Engineer: The target is the LppX_LprAFG lipoprotein from Halobacteriales: MVLVALVLTSGCSFLGGDATPTEPDESPTATSTPTTSPTVTPTATPSEYPAGYSDSGVTDAETALSTHVDTLVDRQSFVVDINGSVAAGNGTRALRQLQSIDVDDERGIVAVNGTSGVERVTYFADGKRYLRVDPPGENNTRYNVTNATLEPRGFAGGGFLAPILTNVTFGGANETETENGTFYAYRSTEVDRSVFPTLFGPSVNPENVTRFEAGIVVDESGIVRRASYQAFVDRGDEQLFVRLDLRTYGIDEATISPPTWLDEAEAQS

The starting nanobody is: QLQLVESGGGLVQAGGSMRLSCAASRNITDDIMGWHRQAPGKQRELVAKIINKFTEYADSVKGRFTISRDNTKNTVYLQMNSLKVEDTAVYYCAADNPGKEEPYWGQGTQVTVSS

Predicted starting complex, target first:
């Protein structure tokens, strides 16, 4: 969890003392989200649930995850927008990872920024990967350009969703009918606490996490439109409130403008 | 389901004080509760939020506004002091937690600050 690790460590020396941009890991396993799950065709009846879900919870996490990813990458474009925050006695720190892809035009952009001052943009187009990094507190923008294939599955947020779908037990569905279709909402009832280092950062002791809550909102096609989790994390002499939120939107509507710095990035690479 | 009903708005002179209330139809101890406002022609903006003991305020209201809650009455309050004409807006109560597509919103209460 790149976003969570970055947010949780921002009060420690990791962000404040790290002048070298260690590539915080993006969701490195999103492209390996298996396509091995059997394809489950959504049923035709209005009261039936998206693949991997039922009226009583998530019944097949692998199917729920693969349906989300497979459905999204078959669309023209989409946005996955991940927001994390940590509230403490001395204020709130926030981080956003915005992932936009135009599958048809073969363009993608991942933007990471937050209150720590870290800014990173990765742009994919024309068989290339353009990276811009703005380190905190310094006017020292760095660029890198490499050959890279755009992988649409890496934009679907699977790395965020997988640990939630796999390790959280959800209760019964709450259905909401809207002019844009039916949404199915699920709220956590239990959690395998061994997942907490994945959700809240590798240095987190699961015993120090309290009042964990998670929720998933999925549409009729099996796209997760919102997934969020939150908890209190005790860290020595302070308690933190941590919240992470994923939203999926812009389906078939997202467009991507090339960044203005591409020529500079090529000149410096 | 959750219903939120705001009250306490009205007309107040600049420099004055006003207290808004938000009554919830169920226990809200585990919700992130907040106040938002929307001035004419502007987008709705966060004013204050509270979860457990943690509070957060928009910069424009820090030191003047205080959010609080009474869980025995399922009620959230916004105490507004040193009101400015710029605070004129419709104030909305909001409740959010995981598993909701959108926050629950109240209908809003008008606050008008006259010079």

Analyst: All structures and effects on binding here are computed by a model, not measured.

Engineer: Numbering sequentially along each chain, what does G99N do in the binder's CDR3?

Analyst: G99 lightly brushes the target's A185, Y186, G215, I216, V217 and S228. With asparagine, computed binding goes down, so the starting design remains the incumbent. The model cannot place this variant reliably, but a glycine so near the target's strands may leave little room for a side chain.

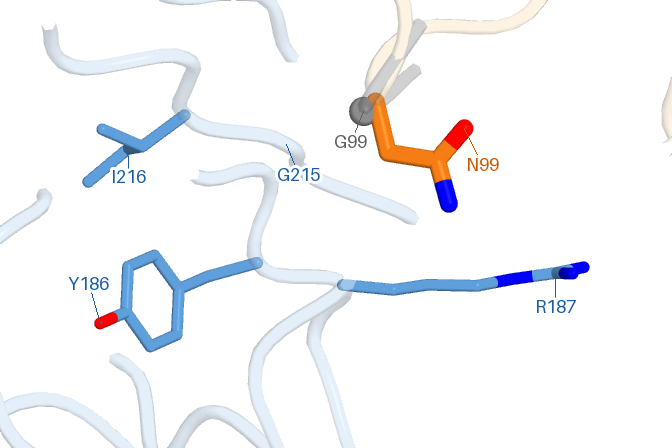
G99N is shown near target Y186, R187, G215 and I216, with the old residue gray, the new one orange and the target's residues blue. Only one of the repeated predictions is pictured each time, with dashes for its possible hydrogen bonds; some don't hold up in repeat predictions, and the text doesn't count them.

Engineer: What about N52V, in CDR2?

Analyst: N52 rests against the target's F232. Predicted affinity is lower with valine. No dependable structure emerges, so contacts cannot explain why a more hydrophobic residue fails to help beside an aromatic ring.

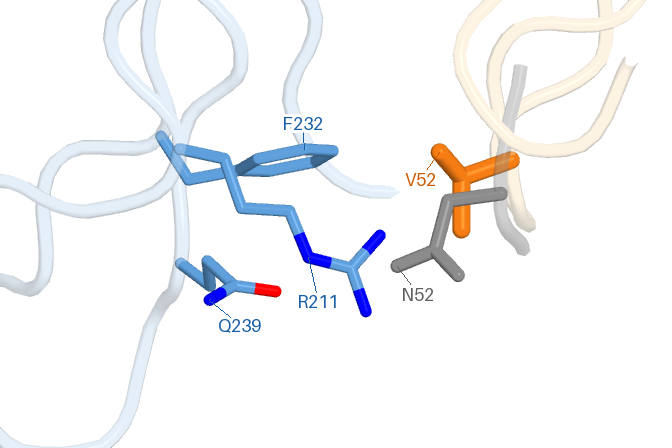
N52V is shown with target R211, F232 and Q239.

Engineer: And P98Q, in CDR3?

Analyst: P98 lies against the target's E213, A214 and Q230. Computed binding drops, and the binding mode is uncertain. Proline restricts the backbone, so it may hold the loop in a shape that fits these strands.

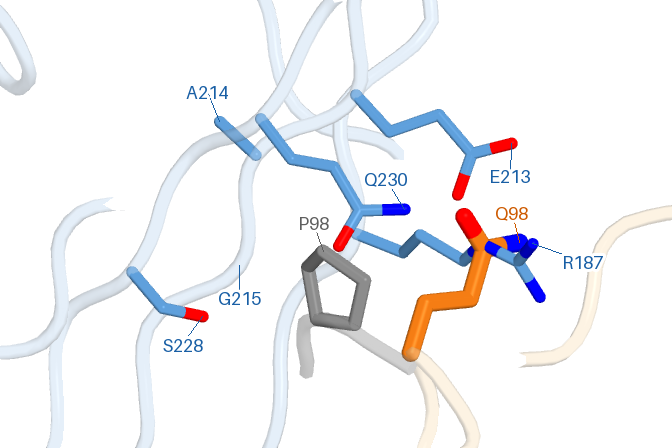
P98Q is laid onto the earlier design's pose, near target E213, A214 and Q230.

Engineer: How does E56D+G99N fare?

Analyst: E56, in CDR2, grazes the target's T92, while G99 skims the strands around target G215. Predicted affinity is lower, with no trustworthy placement. G99N is unfavorable alone and could account for that, leaving the effect of the shorter acid at 56 unknown.

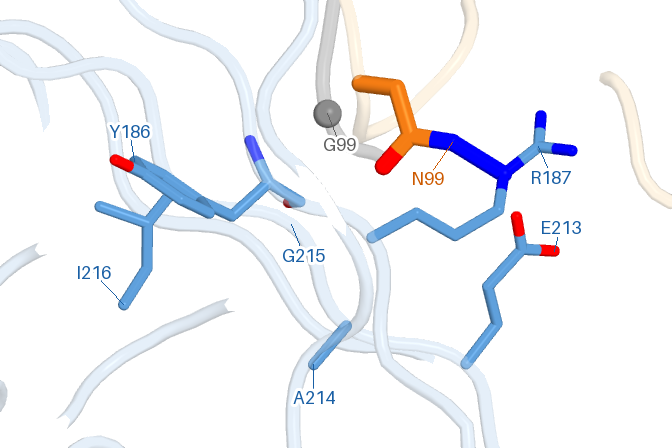
The G99N mutation of this pair is shown near target Y186, R187, G215 and I216.

Engineer: What happens when D96K reverses a charge in CDR3?

Analyst: D96 forms salt bridges with the target's R226 and R243. Computed binding goes down. The new contacts are unresolved, but lysine would presumably turn attraction to those arginines into repulsion.

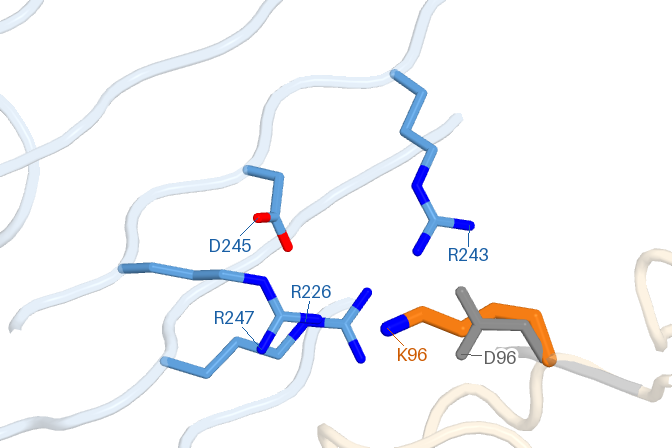
D96K is overlaid on the earlier design's pose, with target R226, R243, D245 and R247.

Engineer: And P98H?

Analyst: This replaces the proline lying on target E213, A214 and Q230 with an aromatic, polar residue. Predicted affinity comes out lower, and the model settles on no clear arrangement. Like glutamine, histidine lacks proline's compact shape and backbone restraint, either of which may matter.

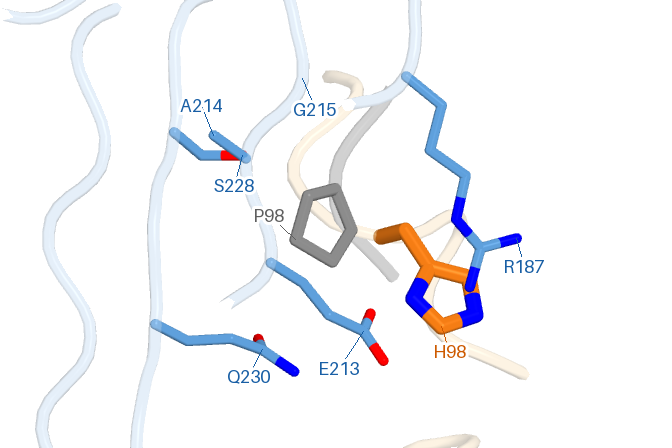
P98H is placed on the earlier design's pose, beside target E213, A214 and Q230.

Engineer: What does E101L do, further along CDR3?

Analyst: E101 leans on the target's F183 and V217 and has a backbone hydrogen bond with its R247. Computed binding goes up sharply, making this design the incumbent. L101 keeps those contacts and also presses against target R225. Leucine probably suits the hydrophobic patch because it covers it without the cost of stripping water from a charge.

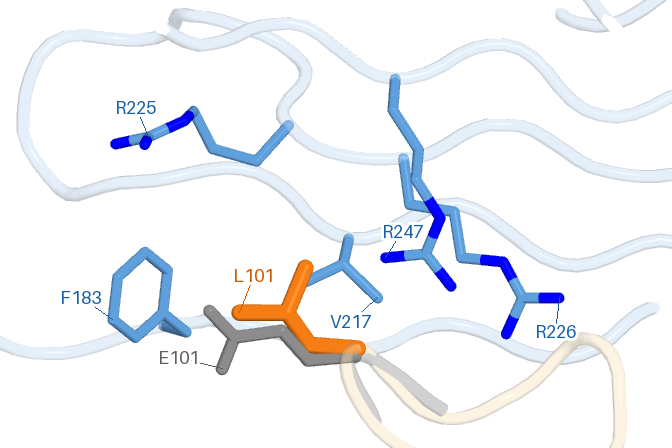
E101L is shown among target F183, V217, R225 and R247.

Engineer: With L101 in place, what about D30S in CDR1?

Analyst: D30 makes a salt bridge with the target's R211. Predicted affinity is higher, and the incumbent now carries S30 too. The bridge goes, but serine hydrogen-bonds to target E213 and has a backbone hydrogen bond with target Q230, while binder T29 gains one with R211. A neutral polar group likely sits more comfortably than an acid beside E213.

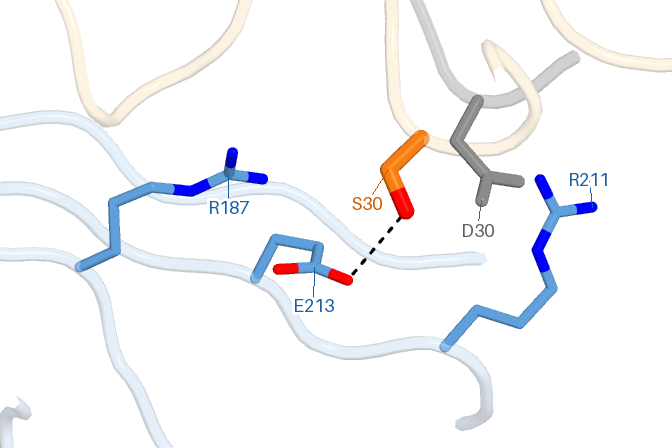
D30S is shown with target R187, R211 and E213.

Engineer: How about G99L?

Analyst: In the incumbent, G99 just reaches the target's A185, Y186, R187 and G215. Computed binding falls steeply, so glycine stays. L99 lies against R187 and binder D96 gains a salt bridge with target R247. However, binder T29 loses its bond to target R211, and binder I32 and F54 lose their packing against target F241 and F232, respectively. The added bulk seems to shift the other loops.

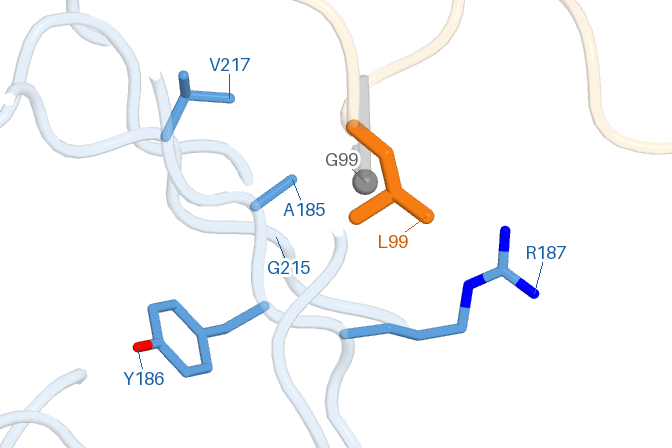
G99L is shown near target A185, Y186, R187 and G215.

Engineer: What comes of S30N+K100T?

Analyst: S30 bonds to the target's E213 and Q230, and K100 has a backbone hydrogen bond with its R226. Computed binding goes up, and both mutations join the incumbent. N30 keeps serine's bonds, fits against E213 and adds a hydrogen bond to target R211. T100 preserves the backbone bond. The amide may help by linking oppositely charged neighbors, and removing lysine may ease repulsion near arginine, but neither mutation is isolated.

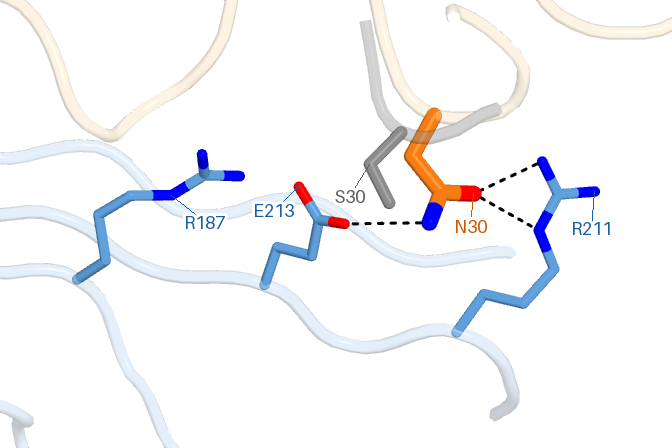
The S30N mutation is shown with target R187, R211 and E213.

Engineer: And N52H+L101D?

Analyst: N52 contacts the target's F232, while L101 covers its F183, V217 and R225 and has the backbone bond with R247. Predicted affinity is far lower, with no credible model of the complex. Returning an acid to the hydrophobic patch is a plausible cause, though histidine may contribute.

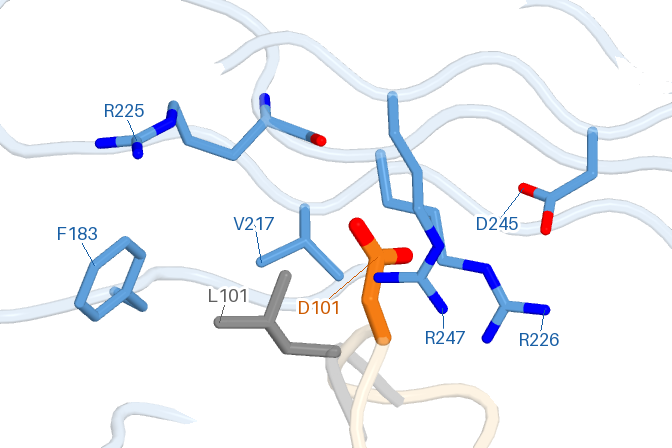
L101D is laid onto the earlier design's pose, among target F183, V217, R225 and R247.

Engineer: What does I51L do in CDR2?

Analyst: I51 nestles against the target's F232 and F241. Computed binding goes down by a large margin, so isoleucine stays. Leucine still touches both rings, though binder F54 loses its packing against target L240. The different branching may disturb the local fit, but the contacts don't fully explain so large a drop.

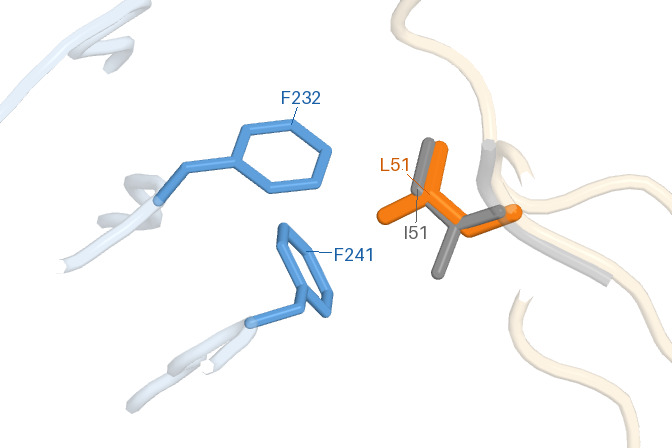
I51L is shown beside target F232 and F241.

Engineer: How does N97R fare in CDR3?

Analyst: N97 has a backbone hydrogen bond with the target's R226. Predicted affinity is higher, and this design becomes the incumbent. That bond disappears, R97 sits near the like-charged target R187, and binder D96 comes close to the acidic target D245. Binder R26 is no longer near R187, which may relieve some repulsion, but these contacts leave the gain largely unexplained.

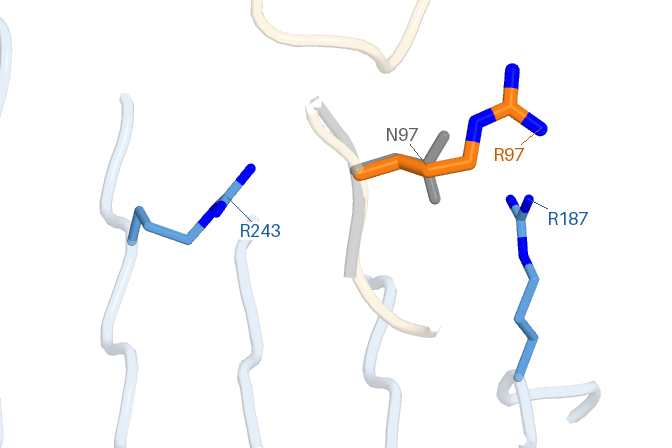
N97R is shown with target R187 and R243.

Engineer: What about G99L+L101Y?

Analyst: G99 lightly touches the strands around target Y186 and G215, and L101 sits on target F183, V217 and R225. Predicted affinity is much lower, and the incumbent stands. L99 meets target R187, while Y101 keeps F183, V217 and the backbone bond with target R247 but loses R225. Binder R97 gains a salt bridge with target E213, and binder P98 reaches target R243. Binder N30 loses its hold on E213, and binder D96 is no longer near target D245. Crowding at 99 could explain the result, as with G99L alone, so tyrosine's own effect is unknown.

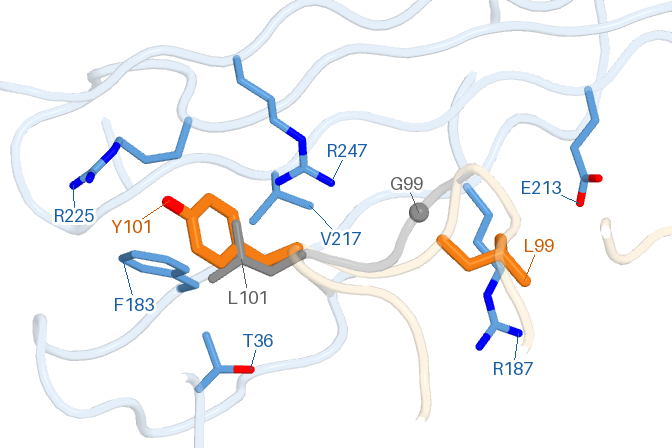
G99L+L101Y is shown with target F183, R187, E213, V217 and R225.

Engineer: Which design comes out best overall?

Analyst: The one carrying D30N+N97R+K100T+E101L relative to the start. Its predicted affinity is far higher, and its interface is modelled with confidence. Its sequence is: QLQLVESGGGLVQAGGSMRLSCAASRNITNDIMGWHRQAPGKQRELVAKIINKFTEYADSVKGRFTISRDNTKNTVYLQMNSLKVEDTAVYYCAADRPGTLEPYWGQGTQVTVSS

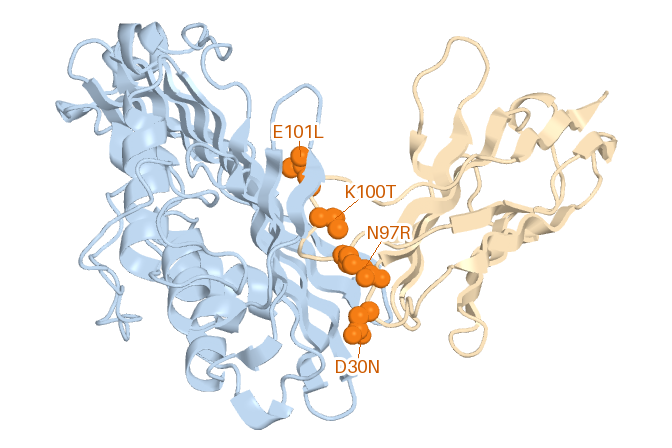
The whole final complex shows the target in pale blue and the binder in pale orange, with side chains that differ from the start as orange spheres.

Engineer: So what does this target want from a binder?

Analyst: In CDR3, the predictions favor leucine at 101 on the target's F183 and V217, an acid at 96 facing its R226 and R243, and proline and glycine at 98 and 99 against its strands. They also favor arginine at 97, for unclear reasons. In CDR1, they prefer a neutral hydrogen-bonding residue at 30, beside target R211 and E213, though N30 and T100 are supported only as a pair. Binder I32, I51, N52 and F54 cover the area around target F232 and F241, with I32 and F54 never varied.

The predictions argue against an acid at 101, lysine at 96, added bulk at 99, glutamine or histidine at 98, valine at 52, and even the conservative change to leucine at 51.